# Fitting a nanobody to the C-terminal face of NrdI

A proline marks this site on NrdI, the class Ib ribonucleoside-diphosphate reductase assembly flavoprotein from Bacillota. It sits in a largely hydrophobic loop leading from a helix into a strand, with the C-terminal helix alongside. All structures and binding effects here come from computation, not experiment.

Target: MIKRRDENMLVVFYSETGNVATFVEKTGLETFEVVTGDETIDQPFVVVTPTTGDGEAPYELTLFLDEHKDYIRGVAASGDLAWGDSYGAAARVIAEEYDVPVIHVFELEGTDEDVTTFVDAVKAL

Starting nanobody: QVQLQESGGGLVQAGGSLRLSCAASGSISSVFILTWYRQAPGKQREWVATMISNGPKFYASSVEGRFTLSRDNAKNTVYLQMNSLKPEDTAVYYCNLATEGGNYWGQGTQVTVSS

Numbering is sequential along each chain, not an antibody scheme. Initially, the nanobody's framework W47 lies across the target's P101 and its neighbors, F58 covers V102 through V105, and CDR1 meets the terminal helix. Each design mutates the best design so far and is compared with it.

## The target's strand and its surroundings

F58H, in CDR2, is predicted to be very harmful. Phenylalanine rests against the target's V102, I103, H104 and V105, whereas with histidine the nanobody cannot be placed reliably. A smaller, more polar ring probably suits this mostly greasy surface poorly.

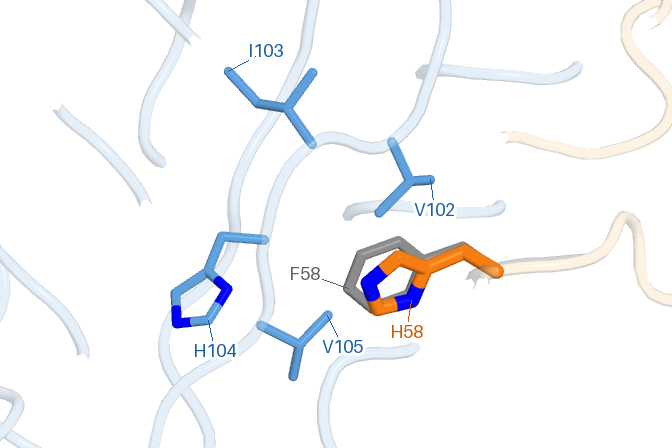
F58H laid onto the earlier pose beside target V102–V105, with the old side chain gray, the new one orange and target residues blue. Only one of the repeated predictions is pictured each time, with dashes for its possible hydrogen bonds; the description keeps to bonds found in a majority of the models.

The calculation strongly disfavors F58L. Leucine keeps the position hydrophobic, yet no dependable binding mode emerges, suggesting that the target's V102–V105 stretch needs more than a greasy partner.

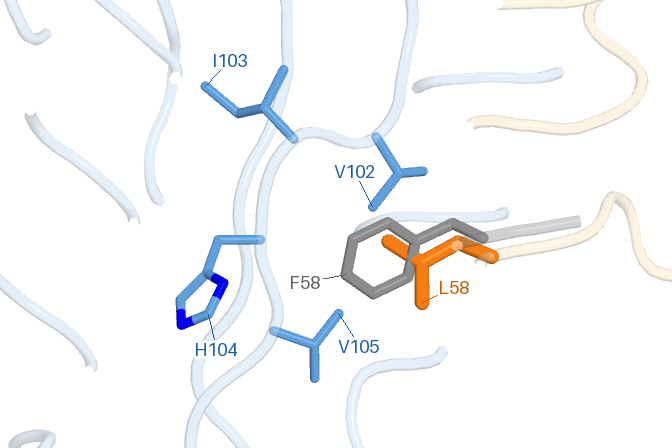
F58L with target V102, I103, H104 and V105.

In CDR3, A98L is predicted to be deleterious. Alanine only grazes the target's A124, while leucine reaches D120 and A121 in a different binding orientation. The extra bulk may not fit the original arrangement.

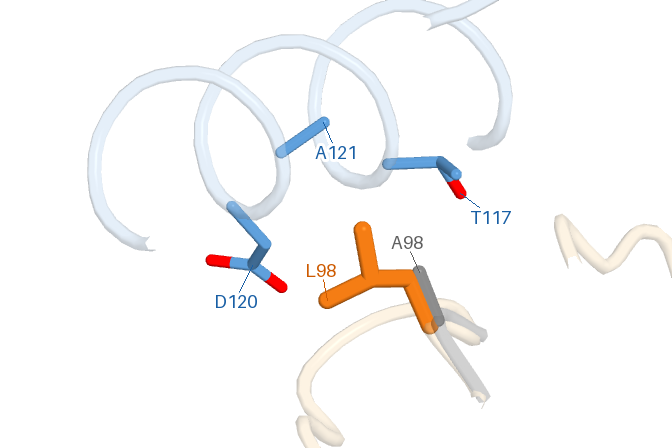
A98L near target T117, D120 and A121, with the old binder laid onto the new pose.

T35F, in CDR1, comes out as neutral in the prediction. Threonine just brushes the target's P101; phenylalanine meets V102 through V105 with the nanobody docked differently. The ring finds the surface F58 originally covered, without net gain, so T35 stays.

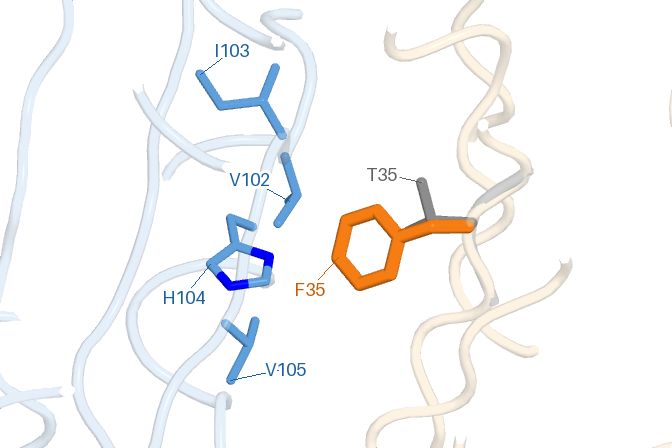
T35F against target V102–V105, with the old binder laid onto the new pose.

F58M is predicted to be highly deleterious. The phenylalanine's contacts with the target's V102–V105 give way to an uncertain placement. Since flexible methionine fares like histidine and leucine, a broad, flat, nonpolar ring is probably what matters here.

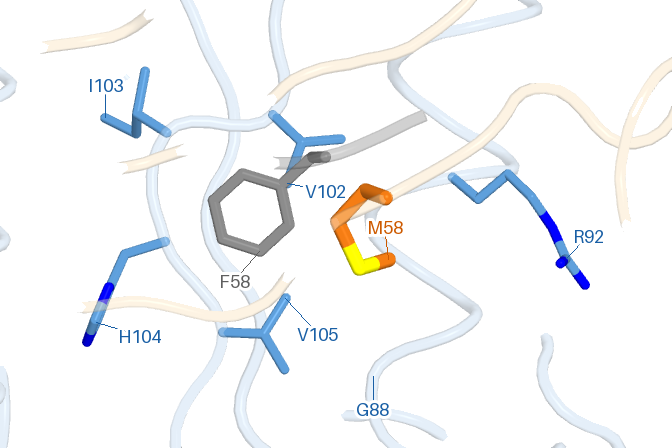
F58M with target G88, R92 and V102–V105.

## CDR1, CDR2 and the hydrophobic patch

The calculation favors F32W in CDR1, and it is carried forward. Both rings make only glancing contact with the target's A124, so the contacts do not explain the gain.

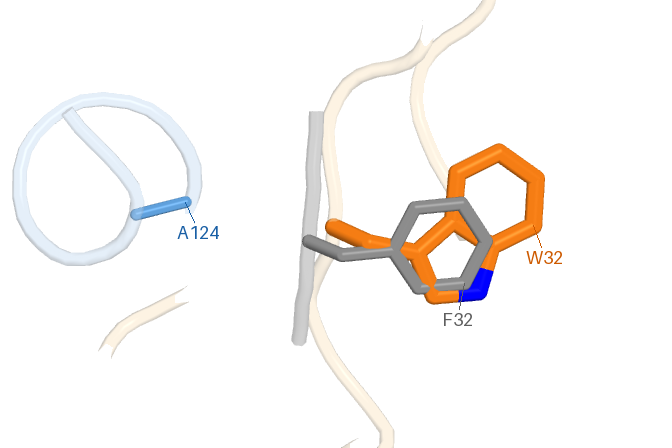
F32W beside target A124.

Together, I52L/N54S/A98L are predicted to be very harmful. Beforehand, CDR2's I52 leans on the target's I103, N54 skims T117, and A98 skims A124 and L125; afterward, the complex has no reliable geometry. A98L was already disfavored alone, but the other mutations may contribute.

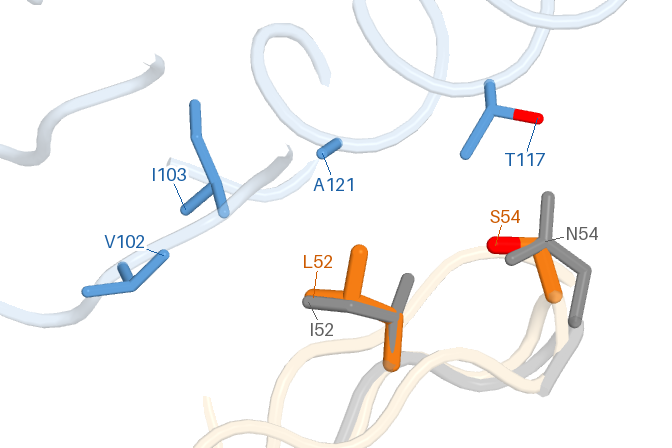
I52L and N54S laid onto the earlier pose, near target V102, I103, T117 and A121.

T50V, in CDR2, is strongly disfavored by the calculation. Threonine sits against the target's P101, and valine leaves the docking unresolved. The two are nearly the same shape, so the hydroxyl may matter, although it shows no hydrogen bond to the target.

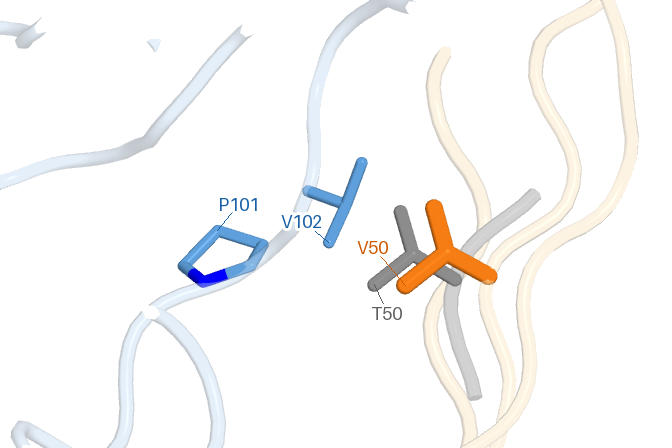
T50V beside target P101 and V102.

I33Y/N54H/E100Q is predicted to be severely deleterious. Before the change, CDR1's I33 nestles among the target's A121, A124 and L125, N54 lightly meets T117, and CDR3's E100 lies against K123. The mutant has no trustworthy placement. Tyrosine could crowd the helix, but no mutation is isolated here.

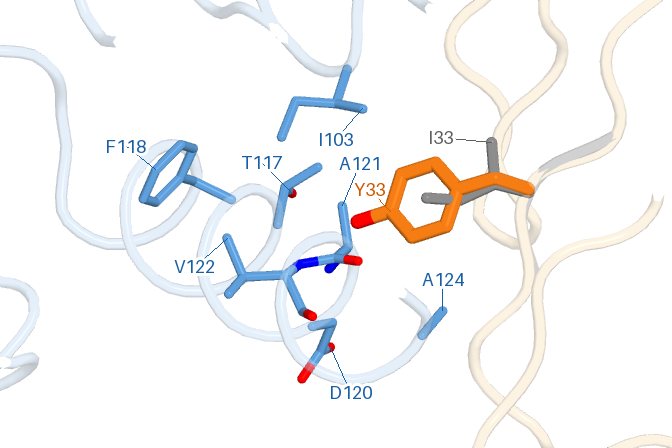
I33Y laid onto the earlier pose, among target I103, T117, F118, D120, A121, V122 and A124.

I52V is predicted to be helpful and joins the best design so far. Valine keeps isoleucine's contact with the target's I103 while shedding one carbon. Perhaps the shorter branched side chain fits more comfortably, though the contacts show no difference.

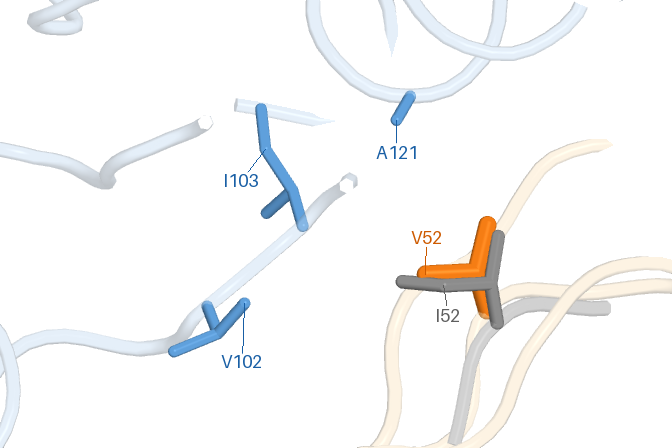
I52V near target V102, I103 and A121.

For I33V, the predicted effect is beneficial, and this mutation is also kept. Valine gives up the target's A124 but retains A121 and L125. Meanwhile, the nanobody's P56 gains contact with target T117, and its A98 with target L125. A smaller residue may let the loops settle closer to the helix.

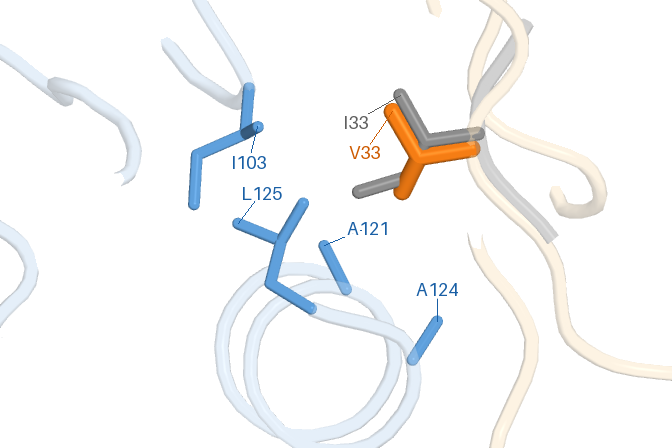
I33V with target I103, A121, A124 and L125.

## The target's proline loop and R92

T35S is predicted to be harmless, with no gain to justify keeping it. Threonine now rests on the target's P101, and serine, lacking the methyl group, scarcely reaches it. That contact appears to contribute little.

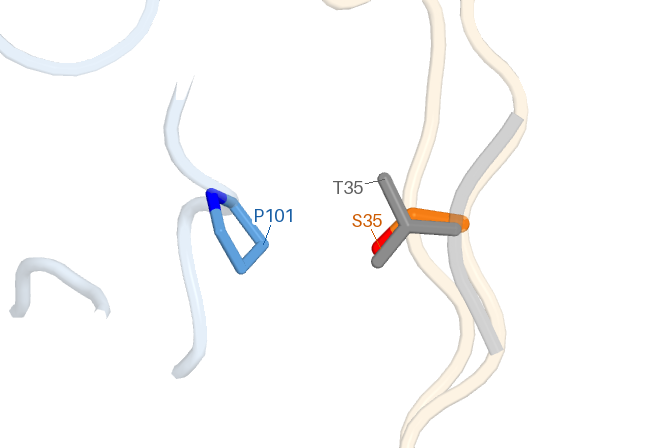
T35S beside target P101.

The calculation heavily disfavors Y59V in CDR2. Tyrosine has only a slight contact with the target's R92, and valine has no persistent one. The nanobody also shifts, and its N54 loses a hydrogen bond to target D120. The tyrosine may support the binding surface indirectly.

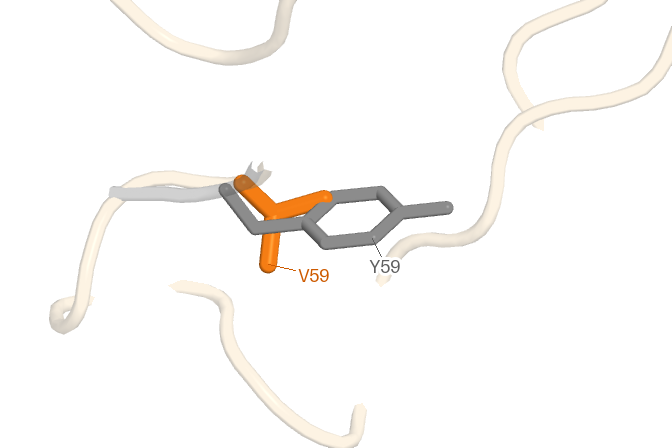
Y59V with the old binder laid onto the new pose and no target residue close enough to draw.

## CDR3 and the target's chain ends

A98I/T99D/E100Y is predicted to be harmful. Beforehand, A98 contacts the target's L125, T99 makes a backbone-to-backbone hydrogen bond with A124, and E100 rests on K123; the latter two also hydrogen-bond through backbone to target R5.

In the mutant's different orientation, I98 meets the target's T117, D120 and A121, D99 skims T117 and D120, and Y100 reaches E113 and T116. Bulk at 98 echoes A98L, and aspartate near an acidic residue may hurt, but these effects cannot be separated.

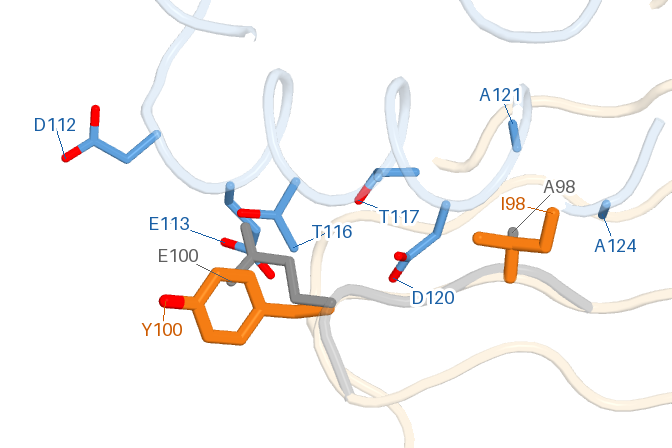
E100Y and A98I near target D112, E113, T116, T117, D120, A121 and A124, with the old binder laid onto the new pose.

The prediction for G101E is neutral, and glycine stays. Glycine grazes the target's I2 and R5, while glutamate finds no lasting partner. Elsewhere, the nanobody's P56 trades target T117 for H104, and its N54 loses the bond to target D120, which therefore seems dispensable.

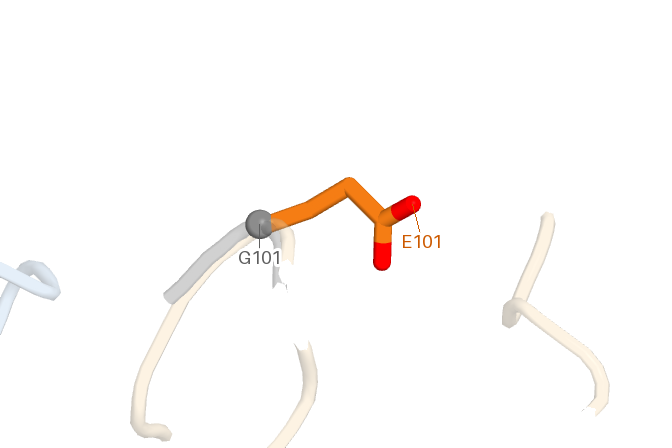
G101E, with no target residue close enough to draw.

W32F/E100Q/G102Q is favored by the calculation and becomes the best design so far. The restored F32 brushes the target's A124, as tryptophan did. Q100 exchanges glutamate's contacts with target R5 and K123 for a backbone-to-backbone bond with A124, and Q102 skims A124 where glycine skimmed R5.

The nanobody's G101 gains backbone-to-backbone bonds with target K123 and A124, and its N103 bonds to the backbone of target L125, while the N54 bond to target D120 disappears. Helix ends expose carbonyl groups, so CDR3 plausibly gains by capping this one. No single mutation can take the credit.

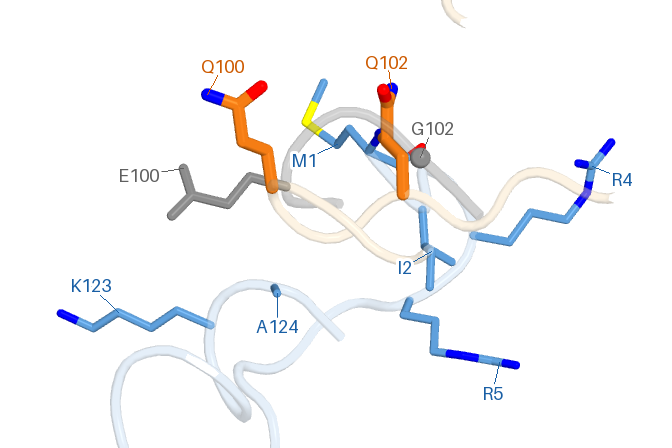
E100Q and G102Q with target M1, I2, R4, R5, K123 and A124.

T99M is predicted to be neutral and is not adopted. Methionine preserves threonine's bond with the target's A124, as expected for an interaction between backbones. The nanobody's Y59 loses a backbone hydrogen bond to target R92 at little apparent cost.

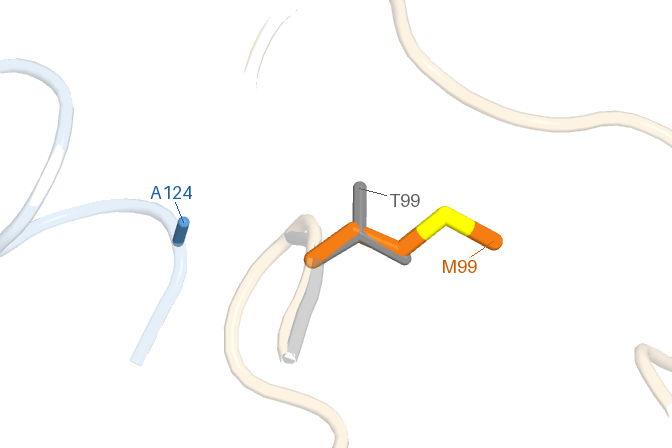
T99M beside target A124.

## CDR2 across the strand and helices

The calculation strongly disfavors V52A/P56E/Y59N. Position 52 moves from the target's I103 to V102, position 56 moves from T117 to V105, and position 59 keeps only a faint contact with R92 in place of its hydrogen bond.

The nanobody's V33, W47 and T50 gain contacts with target I103, R92 and V102, respectively, but its V31 and V33 lose the terminal helix. That loss may explain the outcome, although the responsible mutation is unclear.

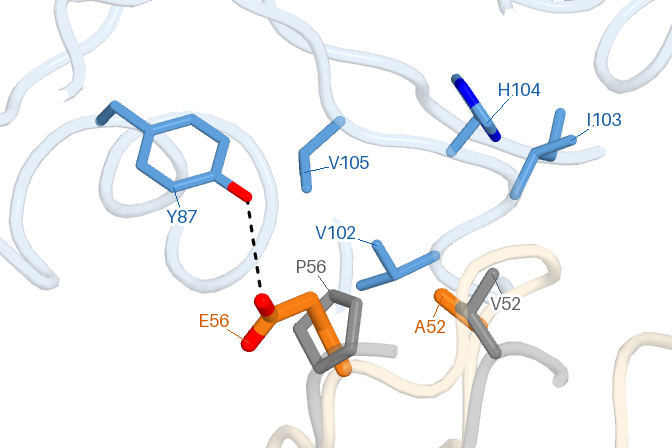
V52A and P56E near target Y87 and V102–V105, with the old binder laid onto the new pose.

## The assembled interface

The best design overall carries I33V/I52V/E100Q/G102Q, with position 32 back to phenylalanine. It is predicted to be far better than the starting nanobody, and its interface is modelled with confidence.

Final nanobody: QVQLQESGGGLVQAGGSLRLSCAASGSISSVFVLTWYRQAPGKQREWVATMVSNGPKFYASSVEGRFTLSRDNAKNTVYLQMNSLKPEDTAVYYCNLATQGQNYWGQGTQVTVSS

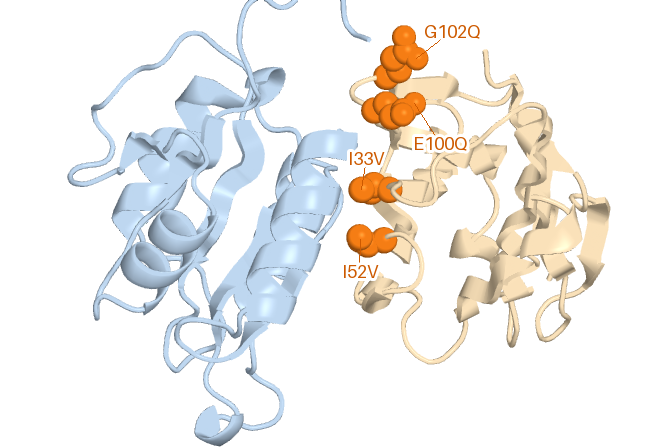
The whole final complex, with the target pale blue, the nanobody pale orange and side chains that differ from the start as orange spheres.

## What this target wants

The predictions favor phenylalanine at nanobody position 58 over the target's V102–V105, threonine at 50 against P101, and tyrosine at 59 near R92. They prefer compact valines at 33, facing the target's A121 and L125, and at 52, facing I103.

The modelled framework contributes too, though it was never varied. Its W47 spans the target's A95, E96 and D99–V102, its S61 hydrogen-bonds to target E96, and its E64 forms a salt bridge with target R92.

At the target's C-terminus, the calculation favors a small alanine at nanobody position 98, followed by a loop whose backbone bonds to target K123 and A124. The preferred loop has glutamines at 100 and 102, though their individual contributions are unresolved. Nanobody positions 35, 99 and 101 tolerate the single mutations tried without improving.

The predictions argue against replacing the nanobody's F58 or Y59, removing the T50 hydroxyl, adding bulk at 98, or pulling CDR1 and CDR3 away from the end of the target's terminal helix.